# Mutations in a minibinder against a Nif11 domain-containing protein

The starting design was a helical minibinder of 78 residues, modelled against a Nif11 domain-containing protein from Bacteroidota. All structures and effects on binding described here were computed, so they are plausible estimates and not measurements.

Target sequence: MVEVFKTNVKYQEEANGIIDHIRNAFDGYDANFDLEDCDKILRVCSQTKKIDAESIIKIVQNSGFDAEVLDEDTKILTSGFSDIKSDLIILTTSLSFLVL

Starting design: SRMFLLKVLKNILKVAESPEKYDVKQLVTFIKRVVYSSDGLTQEQIVWVKDLLNTLTQEGKLSEQDKQDIRTKIAELQ

Backbone model:
Amino acid sequence: MVEVFKTNVKYQEEANGIIDHIRNAFDGYDANFDLEDCDKILRVCSQTKKIDAESIIKIVQNSGFDAEVLDEDTKILTSGFSDIKSDLIILTTSLSFLVL
Amino acid sequence: SRMFLLKVLKNILKVAESPEKYDVKQLVTFIKRVVYSSDGLTQEQIVWVKDLLNTLTQEGKLSEQDKQDIRTKIAELQ
Repeated sequence: MVEVFKTNVKYQEEANGIIDHIRNAFDGYDANFDLEDCDKILRVCSQTKKIDAESIIKIVQNSGFDAEVLDEDTKILTSGFSDIKSDLIILTTSLSFLVL
Repeated sequence: SRMFLLKVLKNILKVAESPEKYDVKQLVTFIKRVVYSSDGLTQEQIVWVKDLLNTLTQEGKLSEQDKQDIRTKIAELQ
């Protein structure tokens, strides 16, 4: 199971501290940052558990930064968008099953 | 996989060729989430696709060279 966040974390040292907090707060979570991405991506995964996105956001905020889930699917989709989303969601669902 | 990259690139090109038809930020955010959530791409492919998506996010468009590079890669994958 995977959740993806955009953040404003800039430096690896700060990212490492957030990764450690996440691993300490949640048994079975793993986390990594992609600081080369313009959205400063935080990826959180678990082999067995759903990702508690609200708690992850709070950990990042408590460290002095901000985070939000990358994508709000249910609020902004148009009909022209649905075909693209359906193709890619089907592939993501299959990979998520394999990760579980 | 070859099919996963092909679908991702076709959708990126679709947006880039007619950006006025789409909410570009929303679509790029969705494609980026799909890419980061999957194991379907190699690391080199992720870097290239991520750079394309970041350009679309920041500039709202791709260059003609970027679009041509995507078309060339699609042709190789088919």

Binder helix 1 lay along a largely nonpolar helical surface of the target that included Ile84 and Leu91. Helix 2 touched the same surface through Leu27, Phe30, Ile31 and Val34, while its Lys32, Arg33 and Tyr36 reached the target's strands and acidic loops. Helix 3 met the target around Asp34, Asp37 and Cys38. Each step mutated the parent sequence, meaning the best design up to that point, and was compared with it.

## N54R

Binder Asn54, in helix 3, rested against target Cys38 and was changed to arginine. Predicted binding was about the same, and the parent sequence was kept. Arg54 found no steady partner despite the acidic residues nearby, which suggests that the original contact with Cys38 was dispensable.

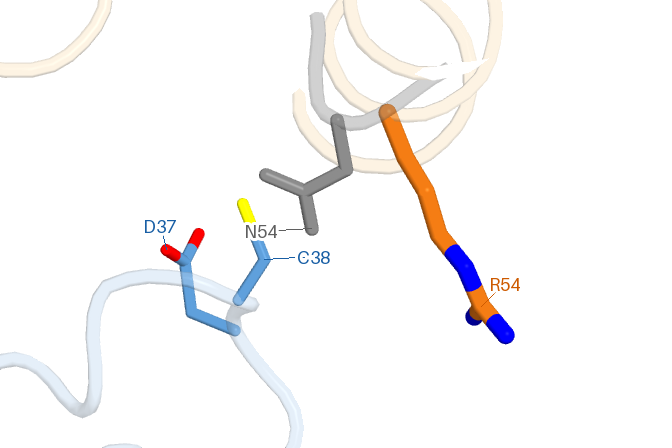
N54R is shown with the old side chain in gray, the new one in orange, and target Asp37 and Cys38 in blue. Dashes in these pictures mark polar contacts in a single prediction; the text follows the consensus of the predictions, so the two can differ.

## D23T

Threonine replaced Asp23, a binder loop residue that only grazed target Ile76. The variant was a poorer predicted binder and was set aside. The model could not place it reliably on the target. Aspartate often caps the start of a helix, so the mutation may have disturbed the entry into helix 2, although threonine can also serve as a cap.

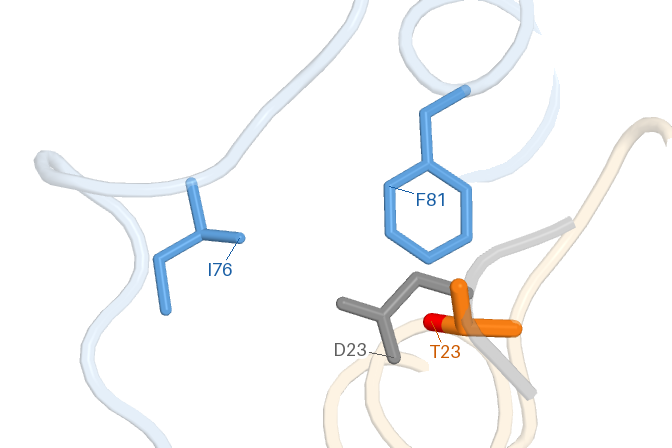
The D23T variant is laid onto the parent's pose, near target Ile76 and Phe81.

## S37R and N54V

This step changed binder Ser37, which brushed target Val2 and Val4 from helix 2, to arginine, and binder Asn54, which touched target Cys38, to valine. By the model, the double mutant was less likely to bind, and both mutations were dropped. Its position on the target was uncertain. Arginine may have crowded the target strand, and valine is a poor helix former, but the two effects could not be separated.

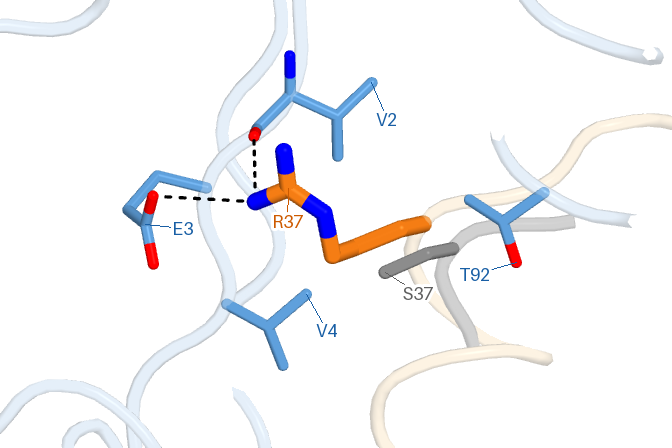
S37R is shown with target Val2, Glu3, Val4 and Thr92.

## I46F

Ile46, in binder helix 3, had no lasting contact with the target and was mutated to phenylalanine. The mutation was predicted to stabilize the complex and entered the parent sequence. Phe46 only skimmed target Asp34, while binder Lys32 gained packing against target Asp37 and binder Lys50 lost its packing against Asp34. Both lysine changes had also accompanied the neutral N54R, so the contacts do not explain the gain.

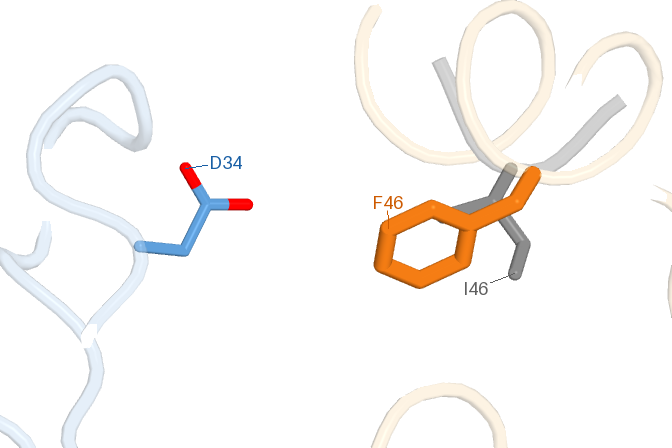
I46F is shown beside target Asp34.

## K32M

Binder Lys32, in helix 2, formed salt bridges with target Asp37 and Asp39 and lay against Asp37 and Leu70. Replacing it with methionine was predicted to destabilize the complex greatly, and lysine was retained. No reliable arrangement of the two chains emerged. Methionine has a long, flexible side chain like lysine but no charge, so the loss of both salt bridges was the likely cause.

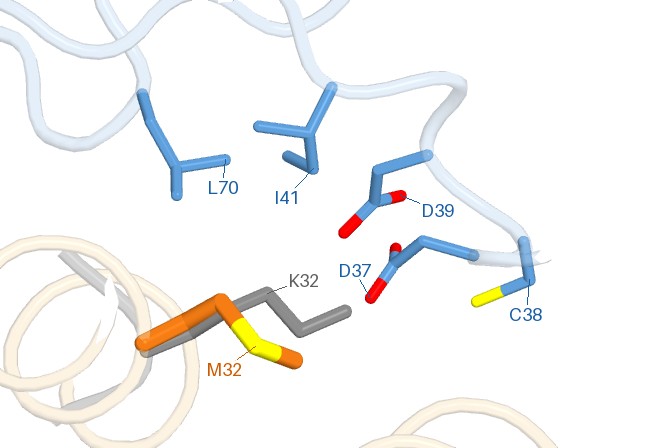
The K32M variant is superimposed on the parent's pose, with target Asp37, Asp39 and Leu70.

## K32I

The same binder lysine, bridging target Asp37 and Asp39, was next changed to isoleucine. This variant was a far poorer predicted binder and was discarded. It too could not be positioned with confidence. That both an unbranched and a branched nonpolar residue fared badly suggests that the acidic loop needed a positive partner here.

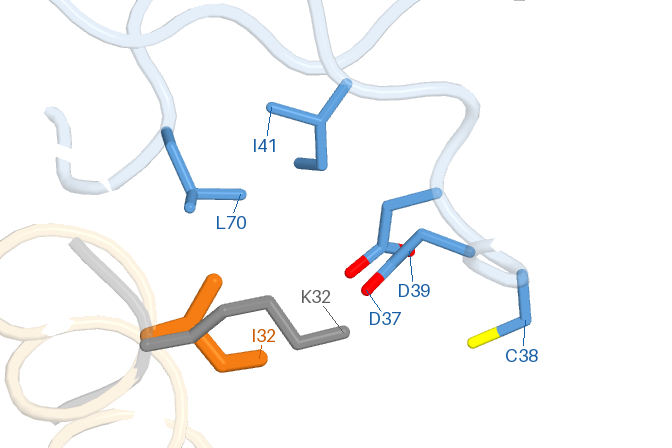
The K32I variant is laid onto the parent's pose, with target Asp37, Asp39, Ile41 and Leu70.

## N11M

Asn11, in binder helix 1, touched target Ile84 and hydrogen-bonded to Asp87. With methionine in its place, the design was about as likely to bind, by the model, and the parent sequence stood. The binder shifted, and Met11 lay against target Asp87, Leu88 and Leu91. Among other changes, binder Lys7 traded its contacts with target Asp87 and Leu91 for one with Ile90, and binder Phe4 left target Leu95. The gains and losses probably cancelled.

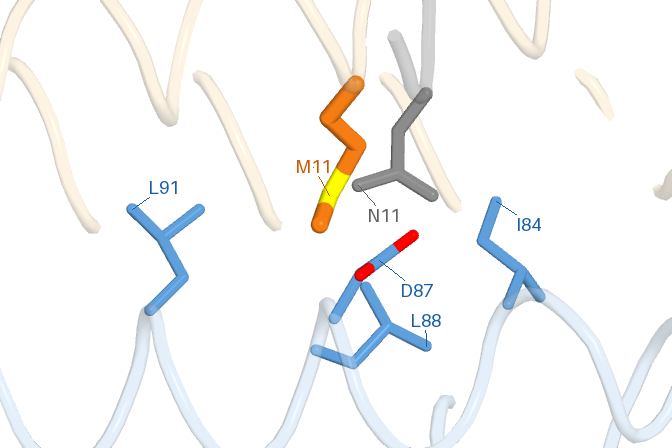
N11M is shown with target Ile84, Asp87, Leu88 and Leu91.

## F4I

Binder Phe4, in helix 1, sat against target Leu91 and Leu95 and was replaced by isoleucine. The modelled interface deteriorated, so phenylalanine stayed. Ile4 reached only Leu95, and binder Thr57 and Gln58 lost contact with target Cys38. The smaller side chain was probably less able than the aromatic ring to span both leucines.

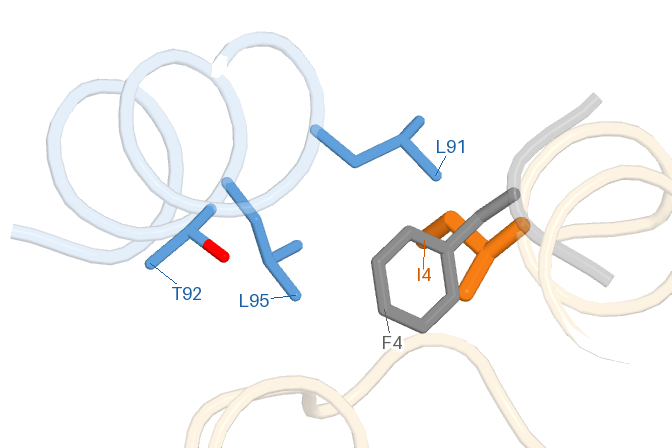
F4I is shown with target Leu91, Thr92 and Leu95.

## K7M

Methionine was substituted for binder Lys7, a helix 1 residue that formed a salt bridge with target Asp87 and touched Leu91. The result was a better predicted binder and became the parent sequence. Met7 packed against both target residues without the salt bridge. An uncharged chain may have suited this leucine-rich surface because it costs less than lysine to remove from water.

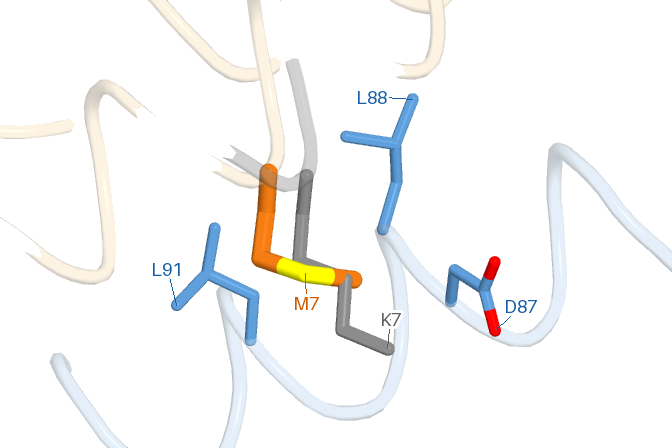
K7M is shown with target Asp87, Leu88 and Leu91.

## Y22T

Binder Tyr22, which reached from a loop to target Ile84, was changed to threonine. The predicted stability of the complex was essentially unchanged, and the mutation was not kept. Thr22 made no persistent contact, while binder Ser18 came to touch target Phe81. The tyrosine may have contributed little, or the new contact may have compensated.

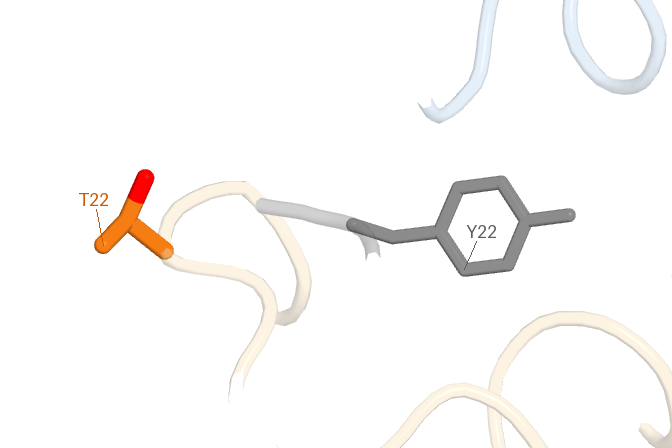
Y22T is shown with the old binder laid onto the new pose and no target residue near enough to draw.

## N54G

Binder Asn54, still against target Cys38, was mutated to glycine. This was predicted to destabilize the complex, and asparagine remained. Gly54 had no steady contact, and neighbouring Thr57 and Gln58 also came away from target Cys38. Since arginine had given up the contact at position 54 without penalty, the likelier cause was that flexible glycine loosened this part of helix 3.

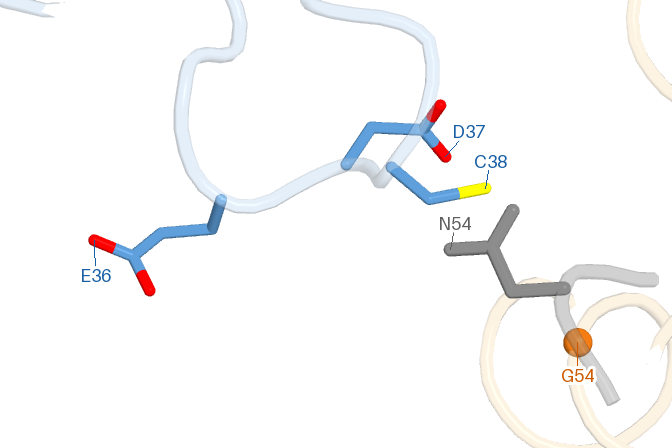
N54G is shown with target Glu36, Asp37 and Cys38.

## K50R

Lys50, in binder helix 3, lay against target Asp34 and Asp37 and formed a salt bridge with Asp34. When it was changed to arginine, the modelled interface improved, and the mutation was carried forward. Arg50 kept those contacts and added target Glu36, while binder Asn54 gained hydrogen bonds to the backbone of target Glu36 and Cys38. The broad guanidinium group probably fitted the acidic loop more fully while preserving the positive charge.

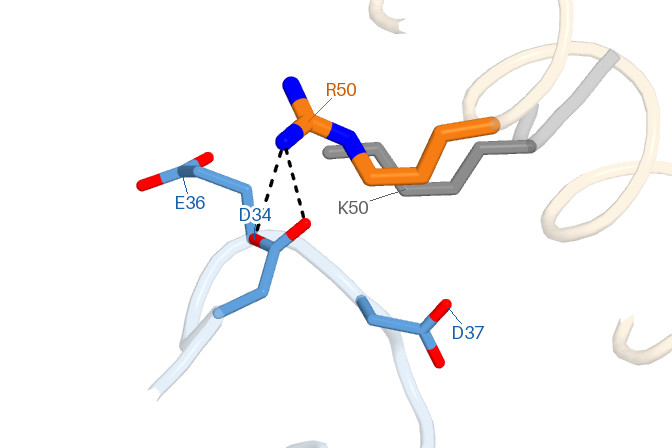
K50R is shown with target Asp34, Glu36 and Asp37.

## T57K

Binder Thr57, in helix 3, touched target Cys38 and was replaced by lysine. The variant was a comparable predicted binder and was not adopted. Lys57 formed a salt bridge with target Asp39 but also approached target Lys6, so repulsion may have offset the attraction.

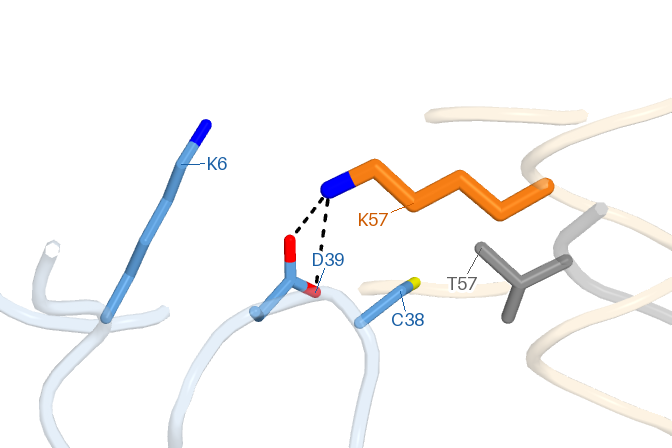
T57K is shown with target Lys6, Cys38 and Asp39.

## K14R

Lys14, in binder helix 1, rested on target Ile84 and paired with Asp87. Changing it to arginine left predicted binding much as it was, and the parent sequence was retained. Arg14 preserved the salt bridge but lost the contact with Ile84, which apparently mattered little.

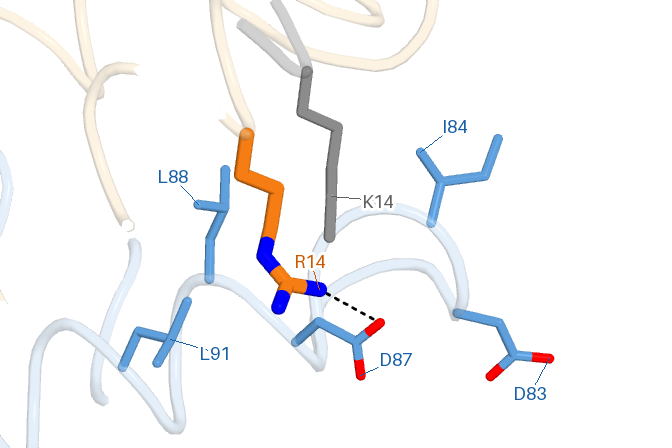
K14R is shown with target Asp83, Ile84, Asp87, Leu88 and Leu91.

## K14F

Phenylalanine then replaced the same binder lysine beside target Ile84 and Asp87. By the model, the variant was about equally likely to bind, and it was not carried forward. Phe14 did not engage the target steadily, and binder Met7, Leu27 and Phe30 lost some packing. These losses do not explain the neutral outcome, but the salt bridge at position 14 appeared dispensable.

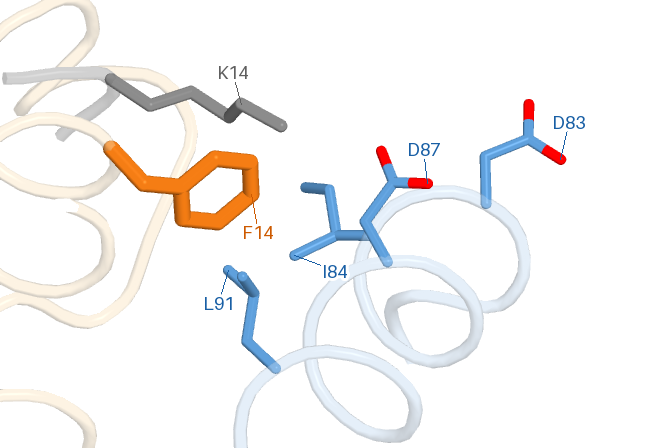
K14F is shown with target Asp83, Ile84, Asp87 and Leu91.

## L27M and T29N

In binder helix 2, Leu27, which touched target Ile84 and Lys85, became methionine, and Thr29, which touched target Leu70 and Asp71, became asparagine. Together they were predicted to stabilize the complex, and both were kept. Met27 lay against target Phe81 and Ile84, while Asn29 stayed on Leu70 and hydrogen-bonded to the backbone of Asp71. Elsewhere, binder Ser37 settled against target Val2, binder Ile31 left target Leu88, and binder Lys25 approached the like-charged target Lys6. The new packing, the hydrogen bond or both may have helped, since neither mutation was tested alone.

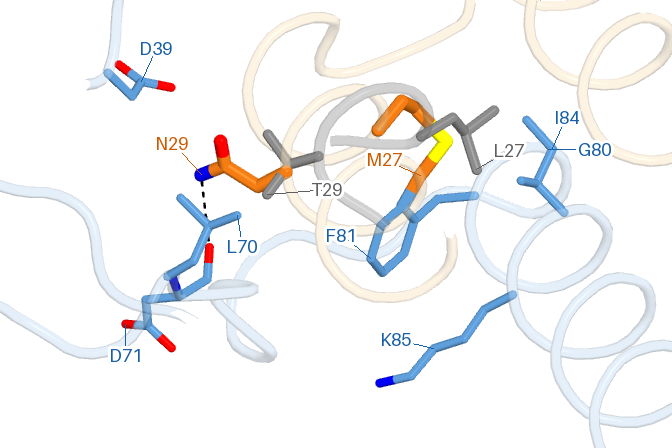
L27M and T29N are shown with target Leu70, Asp71, Phe81, Ile84 and Lys85.

## The design combining K7M, L27M, T29N, I46F and K50R

The best design overall carried these five mutations. It was a far better predicted binder than the starting design, and its interface was modelled with confidence.

Final design: SRMFLLMVLKNILKVAESPEKYDVKQMVNFIKRVVYSSDGLTQEQFVWVRDLLNTLTQEGKLSEQDKQDIRTKIAELQ

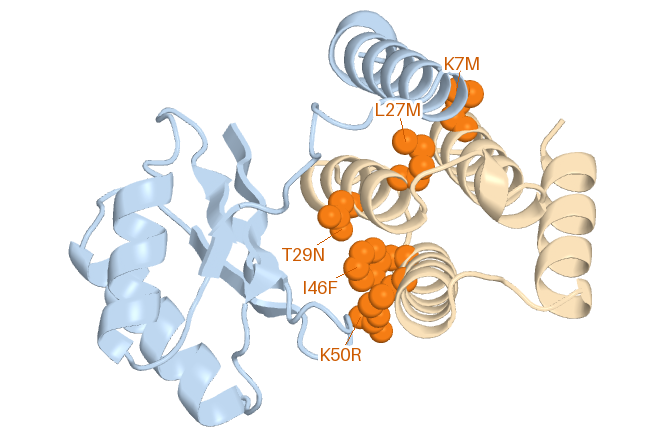
The final complex is shown with the target in pale blue, the binder in pale orange, and side chains that differ from the start as orange spheres.

## What the predictions favored

At the target's acidic stretch from Asp34 to Asp39, the predictions favored well-placed positive charge: lysine at binder position 32 above all, and arginine over lysine at 50. Binder Tyr36 and Asn54 added hydrogen bonds there, and binder Arg33 paired with target Glu3 and Glu72, although positions 33 and 36 were never varied.

Along the target's helical surface from Phe81 to Leu95, they favored nonpolar side chains with enough reach, namely phenylalanine at binder position 4 and methionine at 7, alongside the untested Phe30 and Val34. Binder Met27 and Asn29 were favored as a pair, and Phe46 for reasons that remained unclear. Positions 11, 14, 22 and 57 tolerated the replacements tried without benefit.

The predictions argued against nonpolar residues at binder position 32, isoleucine at 4, glycine at 54, threonine at 23, and Arg37 combined with Val54.